Biochemist: The target is the SWIM-type domain-containing protein from Acrocarpospora, with this sequence: MAARSLHELAESQLSATTPQARIRGRELEMAGAVQVLRFTPRMVVAEVDDSTTRVEMGVTDEYLWWYCSCVEGRTGAFCGHCVATALAIGRTPR
The binder is a nanobody, numbered straight along its chain, and it starts as our first template: QVQLQESGGGLVQPGGSLTLSCAASGYDSSIPFFGWFRQAPGKENEGVAAIFTNIDYTTYADSVKGRFTISRDNAKDTVYLRMNSLKPEDTAIYYCASGNNLGLSPDQYKYWGQGTQVTVSS

Structure prediction before any mutation:
């Protein structure tokens, strides 16, 4: 099988994410709070304007890994900031 | 194909110290999360420490904070667990694992070593 892309795996992770994190992430993304600092097919680094948090996400061996500097994310949660970043990189540019 | 191999376990007196090593090999993709887990007889596997190697951010279980330190070498091929002030309740098989976030839940770690025994006894 061909390797799944970063945004495919990040989008898949949304369904396993808490409703609270999905709601918060959508709000942040719609507010334009996500600034993508680096984006490749396999990795994203972003800053989210919610107390200036840093998000890193990537794909290794066909599974998604993630990090967020916020309190919730530092315990391993796919937090609202991670959701916002996932939504931002899945958006079709126009 | 990621392979993890722990070393450095052994018998130590209470209050003593050990450093465990975890060598990672056979990987073509960088997994930036490593964790140490332990399982004592009759107990569930529990997370001890984890590191996000991209920025060396670490987290620890409350039971080991201030006593244990997770670290890595500059090449990111070896992860260490320095254990100080060891107690009998630290006796366990210690496992190195690689996973997808800083969580200390075993179900979030995909690749596992074979384990190394640490015994803290008089």
Structures and outcomes here are both computed, not measured, so experiments could show different binding effects. The first edit is p.Phe33Asp, in CDR1. What does the phenylalanine do, and what follows from the swap?

Structural biologist: Phe33 packs against the target's Trp65, Trp66 and Tyr67. The edit is expected to hurt badly, so the template stays as it is. The model no longer places the binder with confidence, so aspartate's contacts can't be read. The likely reason is that a small, charged side chain is a poor substitute for a nonpolar one beside two tryptophans.

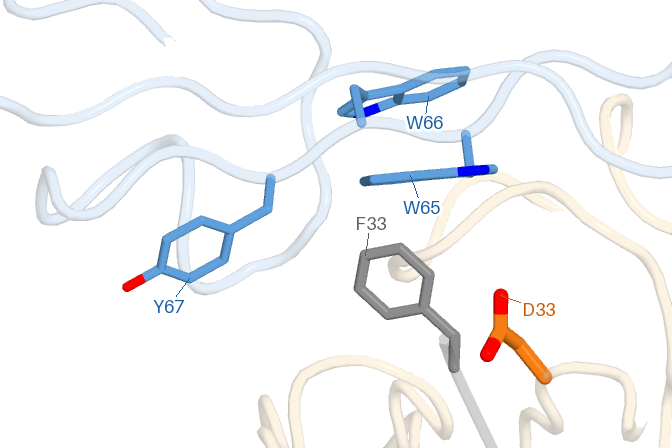
Close-up of p.Phe33Asp near the target's Trp65, Trp66 and Tyr67, with the old side chain gray, the new one orange and the target blue. These views use one predicted model apiece and draw its polar contacts as dashes; a bond that most other predictions lack is treated as absent in the text.

Biochemist: Also in CDR1, p.Ser30Gly removes a side chain. What was Ser30 contributing?

Structural biologist: Its backbone hydrogen-bonds to the target's Thr60, while its side chain makes no listed contact. The edit is expected to leave affinity about where it was, and it isn't carried forward. Gly30 keeps the same backbone bond, which probably explains the small effect.

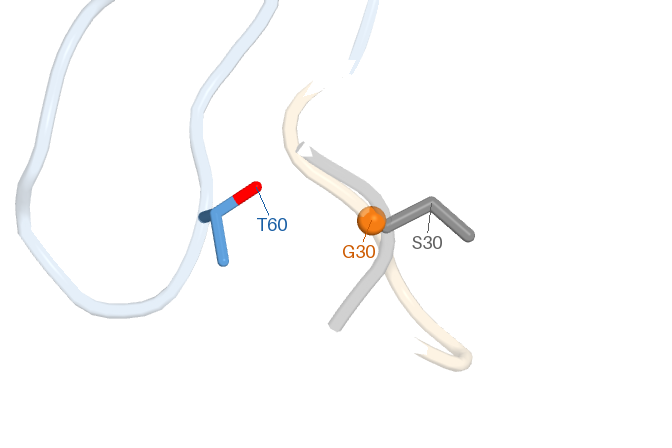
Close-up of p.Ser30Gly beside the target's Thr60.

Biochemist: The following round pairs p.Phe52Met in CDR2 with p.Lys110Asn in CDR3. What do the original residues touch, and how does the pair fare?

Structural biologist: Phe52 lies against the target's Glu56, Trp65 and Tyr67, and Lys110 against Tyr63. Together the edits are expected to reduce affinity, so the template is kept. Met52 still reaches Glu56 and Tyr67 but loses Trp65, while Asn110 stays on Tyr63. Losing an aromatic ring next to Trp65 may matter, though the pair can't tell us which edit does the harm.

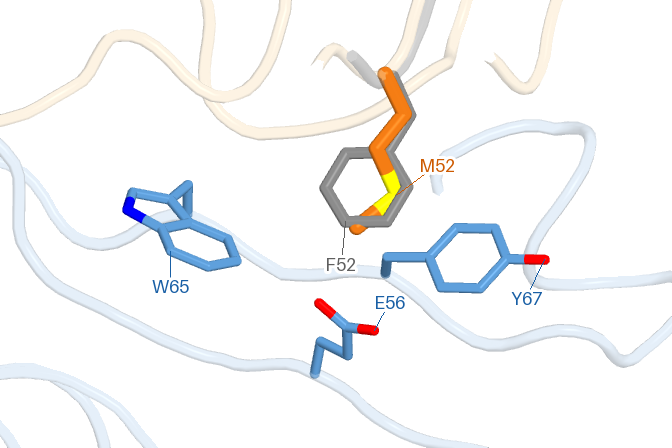
Close-up of p.Phe52Met near the target's Glu56, Trp65 and Tyr67.

Biochemist: Position 30 comes up again, this time as p.Ser30Tyr. Does a large side chain change the picture?

Structural biologist: The serine offers only its backbone bond to Thr60. Tyrosine is expected to enhance affinity, and it joins the template. Tyr30 keeps that backbone bond and adds packing on the target's Trp65. An aromatic ring where there was almost no side chain plausibly gives the tryptophan a better partner.

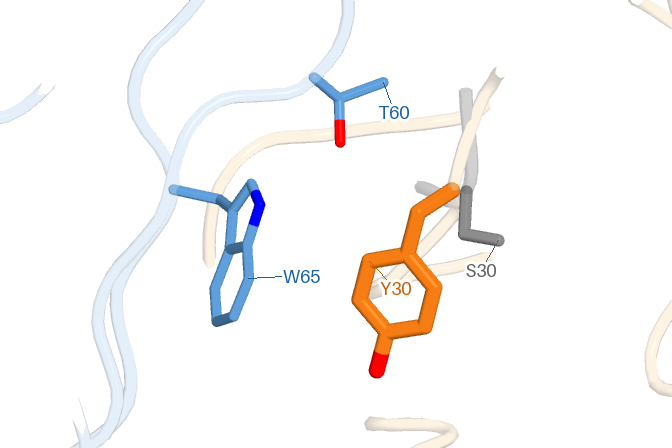
Close-up of p.Ser30Tyr near the target's Thr60 and Trp65.

Biochemist: With Tyr30 in place, consider p.Lys110Arg in CDR3. Lys110 packs on the target's Tyr63; does arginine do the same job?

Structural biologist: Nearly so. No real change in affinity is expected, and the template keeps its lysine. Arg110 also packs on Tyr63, and both side chains are long and positively charged, which probably makes them interchangeable here.

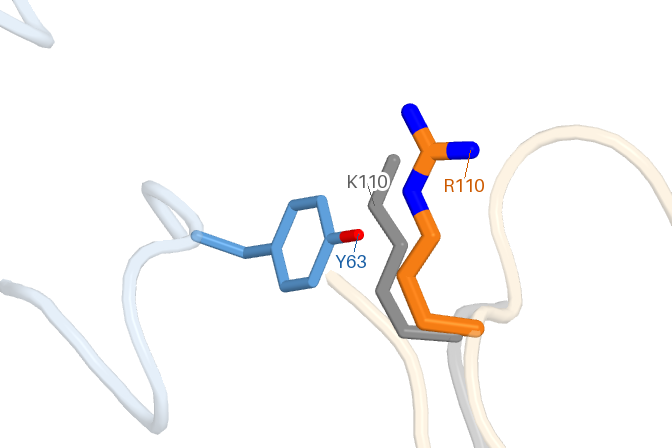
Close-up of p.Lys110Arg beside the target's Tyr63.

Biochemist: Two tyrosines arrive together next: p.Ser29Tyr in CDR1 and p.Asn54Tyr in CDR2. What do they replace?

Structural biologist: Ser29 only grazes the target's Asp61, whereas Asn54 hydrogen-bonds to Glu56. The double edit is expected to reduce affinity sharply, and the template doesn't change. Tyr29 now packs on Arg42 and Thr60, and Tyr54 on Met43 and Glu56, but the bond to Glu56 is gone. Losing that polar partner may contribute, though the two edits can't be separated here.

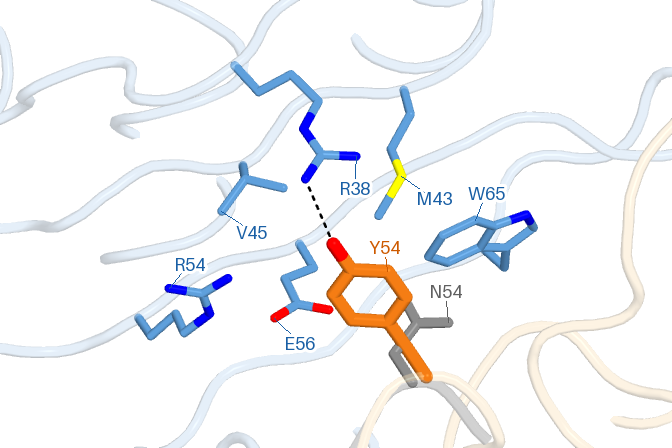
Close-up of p.Asn54Tyr, with the target's Met43, Glu56 and Trp65 among the residues drawn.

Biochemist: What about p.Phe34Tyr, at the end of CDR1? It adds just one hydroxyl.

Structural biologist: Phe34 has no steady contact with the target. Even so, the edit is expected to hurt a great deal, and the template keeps phenylalanine. Tyr34 doesn't touch the target either. Contacts shift elsewhere: Phe52 loses Trp65, and the hydrogen bonds from Ser98 to Tyr63 and from Tyr111 to Asp61 disappear. Why one hydroxyl would do this isn't clear from the contacts.

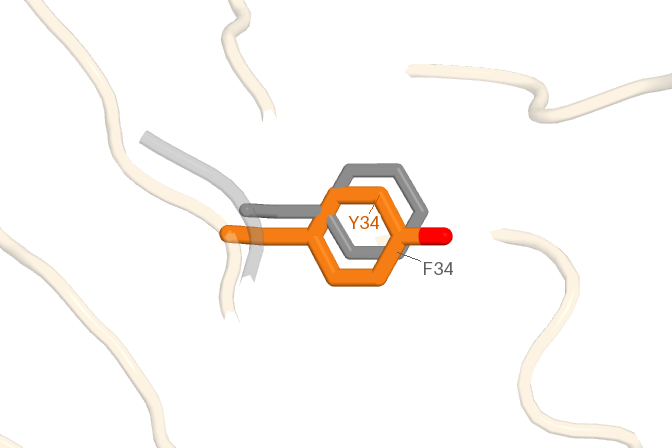
Close-up of p.Phe34Tyr, with no target residue near enough to be drawn.

Biochemist: Back to CDR2 for p.Phe52Lys. Phe52 packs on Glu56, Trp65 and Tyr67, and one of those is acidic. Does a positive charge pay off?

Structural biologist: The edit is expected to reduce affinity, so Phe52 remains. Lys52 does form a salt bridge with Glu56 and still packs on Tyr67, but its contact with Trp65 is lost. The new charge pairing apparently doesn't make up for the missing aromatic ring.

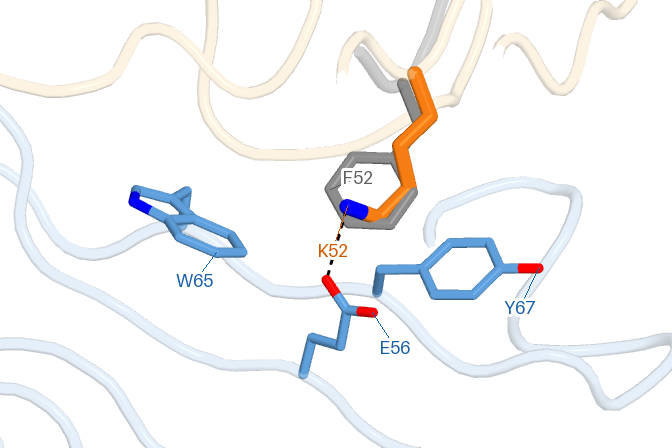
Close-up of p.Phe52Lys near the target's Glu56, Trp65 and Tyr67.

Biochemist: In CDR3, p.Asn100Asp barely changes the size of the side chain. What is at stake there?

Structural biologist: Quite a lot. Asn100 packs on the target's Tyr63, Trp65 and Trp66, its side chain hydrogen-bonds to the backbone of Leu64, and its own backbone pairs with that of Trp66. Aspartate is expected to hurt, and the template stays put. Asp100 keeps the backbone pairing and the packing on Tyr63 and Trp65, but loses the Leu64 bond and the packing on Trp66. With size nearly equal, the likely culprit is the swap of a neutral amide for a negative charge.

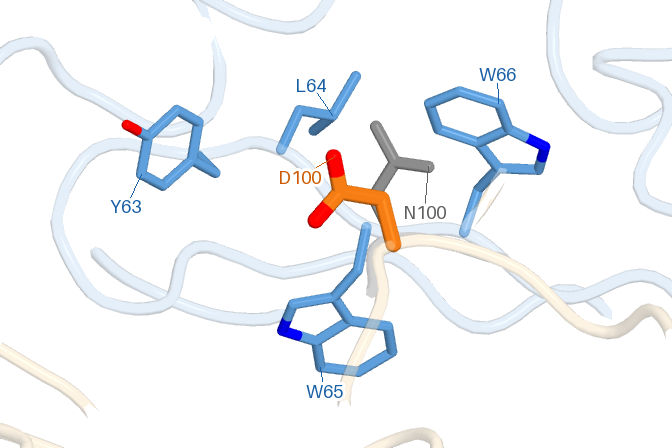
Close-up of p.Asn100Asp near the target's Tyr63, Leu64, Trp65 and Trp66.

Biochemist: Now two asparagines at once, p.Pro32Asn in CDR1 and p.Gly99Asn in CDR3. What did the originals do?

Structural biologist: Pro32 packs on the target's Trp65, and Gly99 sits lightly against Tyr63 and Trp65. The pair is expected to be strongly harmful, so neither edit is kept. The predicted placement is too uncertain to give new contacts. A polar side chain may suit Trp65 less well than proline, but the blame can't be divided between the two.

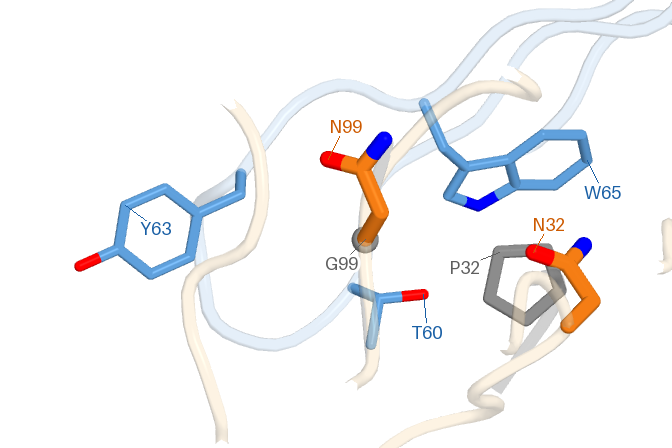
Close-up of p.Pro32Asn and p.Gly99Asn near the target's Thr60, Tyr63 and Trp65.

Biochemist: CDR3 also supplies p.Asn101Met with p.Gln108Tyr. Asn101 packs on Trp66 and Gly76, and Gln108 only brushes Trp66. Where does that lead?

Structural biologist: Lower affinity is expected, and the template is unchanged. Met101 keeps both of its contacts, and Tyr108 gains a hydrogen bond to the backbone of Thr75. Meanwhile, Ser98 loses its bond to Tyr63. That loss may count, but the contacts don't settle the matter.

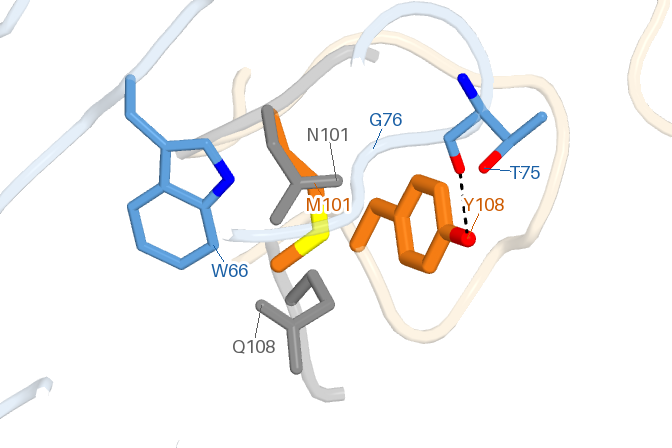
Close-up of p.Asn101Met and p.Gln108Tyr near the target's Trp66, Thr75 and Gly76.

Biochemist: This round tests p.Asn54Tyr in CDR2 alone. Does it behave differently without a partner edit?

Structural biologist: Asn54's contact is its hydrogen bond to Glu56. On its own, the tyrosine is still expected to hurt, though less severely than the earlier pair, and Asn54 stays. Tyr54 packs on Met43 and Trp65 but makes no bond to Glu56. A small polar side chain seems to suit that acidic residue better than a bulky ring.

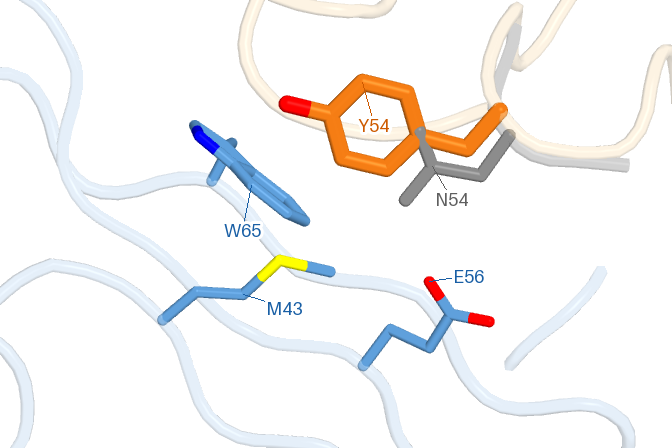
Close-up of p.Asn54Tyr near the target's Met43, Glu56 and Trp65.

Biochemist: At the start of CDR3, p.Ser98Trp replaces a small hydroxyl side chain with a very large one. What changes?

Structural biologist: Ser98 hydrogen-bonds to the target's Tyr63. Tryptophan is expected to reduce affinity, so the serine is retained. Trp98 packs on Thr60 and Tyr63, but the hydrogen bond is lost. More surface contact doesn't seem to compensate, perhaps because the space favors something small and polar.

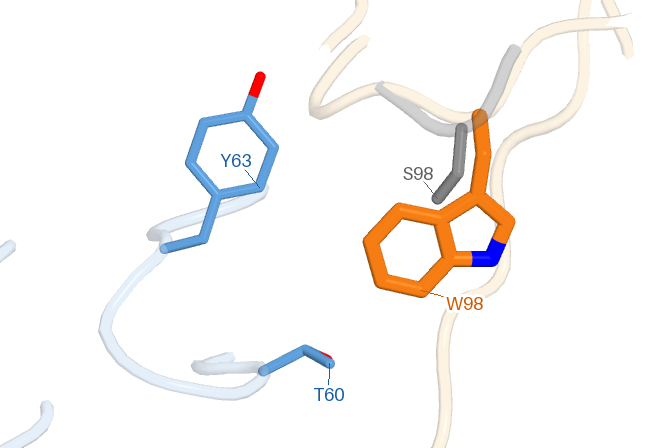
Close-up of p.Ser98Trp near the target's Thr60 and Tyr63.

Biochemist: A subtle one in CDR2: p.Ile55Leu. Ile55 packs on Tyr67. Can leucine stand in?

Structural biologist: Not fully, it seems. The edit is expected to hurt, and isoleucine stays in the template. Leu55 still packs on Tyr67, yet Tyr30 loses Trp65 and Ser98 loses its bond to Tyr63. The two side chains match in size and polarity, so the difference may lie in their branching.

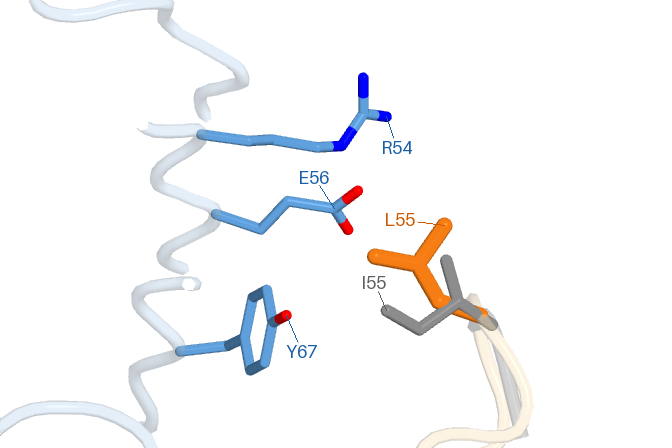
Close-up of p.Ile55Leu near the target's Arg54, Glu56 and Tyr67.

Biochemist: Next, p.Ser98Met comes with p.Tyr111Leu, both in CDR3. Which contacts are at risk?

Structural biologist: Ser98 bonds to Tyr63, while Tyr111 hydrogen-bonds to Asp61 and packs on Tyr63. The pair is expected to reduce affinity and goes no further. Met98 packs on Tyr63 without a hydrogen bond, and Leu111 has no steady contact. Two nonpolar side chains replacing two hydroxyl-bearing ones probably explains the lost polar contacts, but not each edit's share of the harm.

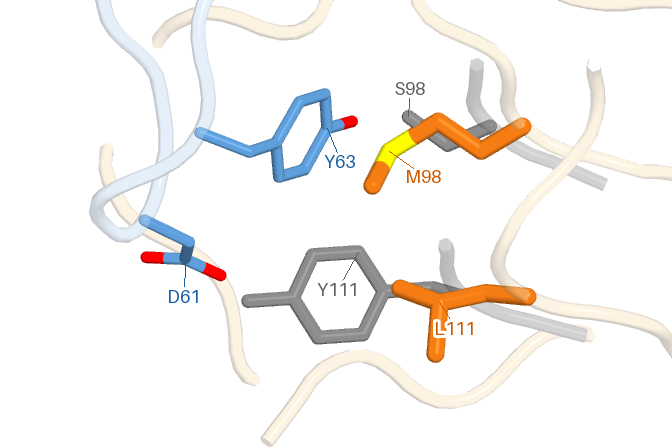
Close-up of p.Ser98Met and p.Tyr111Leu near the target's Asp61 and Tyr63.

Biochemist: Another CDR3 pair: p.Ser98Thr and p.Leu102Val. Leu102 packs on Tyr67 and Arg74, and Ser98 has its bond to Tyr63. What happens?

Structural biologist: The pair is expected to help, and both edits enter the template. Thr98 keeps the bond to Tyr63, as its hydroxyl would allow. Val102 touches the target only lightly, around residues 73 to 76, while Asn101 gains a hydrogen bond to the backbone of Gly76. Neither edit can claim the gain by itself.

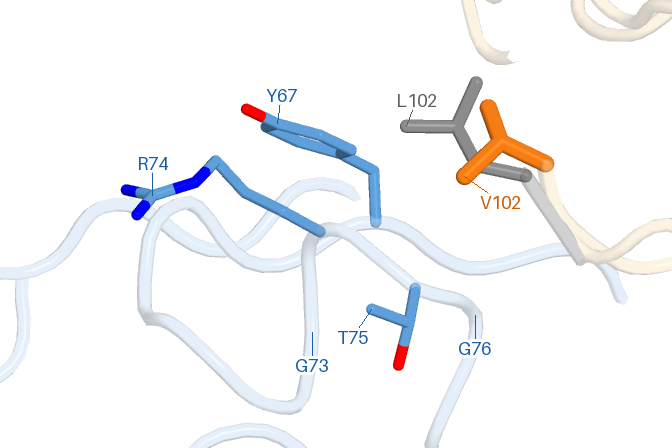
Close-up of p.Leu102Val, with the target's Tyr67, Arg74 and Gly76 among the residues drawn.

Biochemist: Position 33 returns with p.Phe33Ile. The phenylalanine packs on Trp65, Trp66 and Tyr67. Is its ring needed?

Structural biologist: Apparently not. Isoleucine is expected to enhance affinity, and it becomes part of the template. Ile33 makes only light contact with Trp65 and Trp66, while Asp28 gains packing on Asp61. The side chain is still nonpolar, unlike aspartate, but the listed contacts don't explain why it should beat phenylalanine.

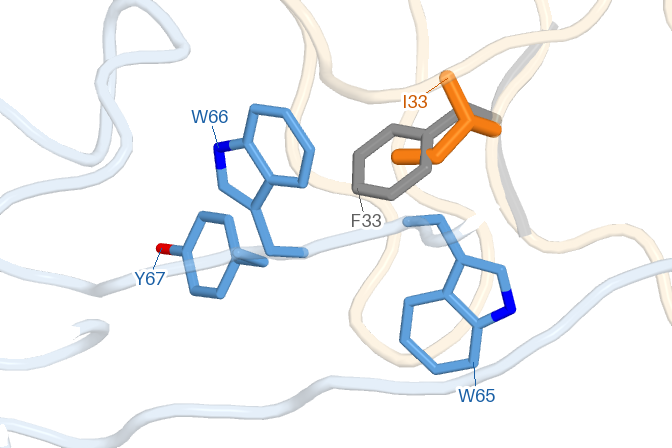
Close-up of p.Phe33Ile near the target's Trp65, Trp66 and Tyr67.

Biochemist: And p.Asp28Trp, at the front of CDR1?

Structural biologist: Asp28 forms a salt bridge with the target's Arg42, packs on Thr60 and Asp61, and hydrogen-bonds to Asp61's backbone. Replacing it is expected to hurt severely, so the template keeps aspartate. Trp28 has no steady contact, and Thr98 loses Tyr63. Tryptophan has no negative charge to pair with Arg42, which is a likely part of the cause.

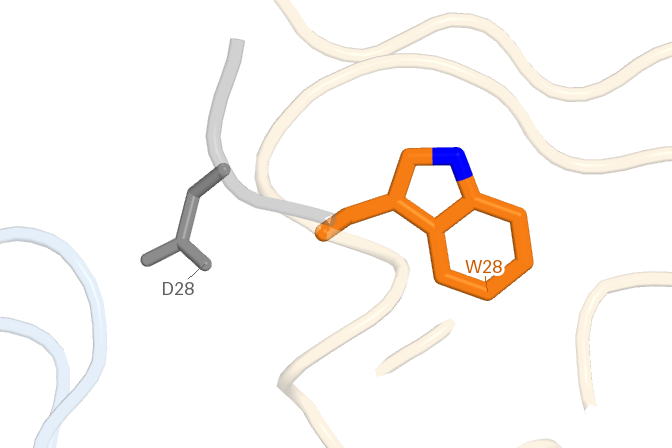
Close-up of p.Asp28Trp, with the old binder laid onto the new pose and no target residue near enough to be drawn.

Biochemist: Which design stands as the overall best?

Structural biologist: The template with Tyr30, Ile33, Thr98 and Val102, which is expected to bind far better than the start: QVQLQESGGGLVQPGGSLTLSCAASGYDSYIPIFGWFRQAPGKENEGVAAIFTNIDYTTYADSVKGRFTISRDNAKDTVYLRMNSLKPEDTAIYYCATGNNVGLSPDQYKYWGQGTQVTVSS

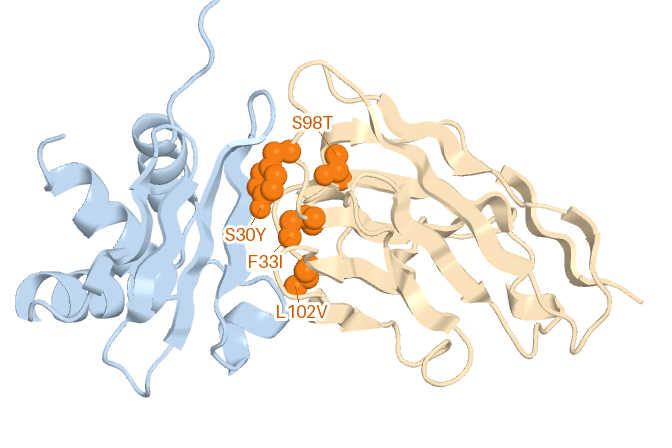
The whole final complex, with the target pale blue, the binder pale orange and the side chains that differ from the start shown as orange spheres.

Biochemist: So what does this target want from a binder?

Structural biologist: The predictions favor a mostly nonpolar surface against the strand from Tyr63 to Tyr67, with polar groups at chosen points around it. In CDR1, they favor Tyr30 on Trp65, a nonpolar residue at 33 and Asp28 facing Arg42. Phe34 is best left alone, even without a contact of its own. In CDR2, they favor aromatic Phe52, small polar Asn54 facing Glu56, and Ile55 on Tyr67.

In CDR3, Asn100 looks important as a neutral amide, and position 98 seems to want a small hydroxyl side chain. Lysine or arginine serves equally at 110. The evidence is less certain for Pro32, Gly99, Asn101, Gln108, Tyr111 and Val102, because their edits were only tested in pairs. What to avoid is clearer: a negative charge at 33 or 100, bulk at 54 or 98, and the assumption that more contact always means better predicted binding.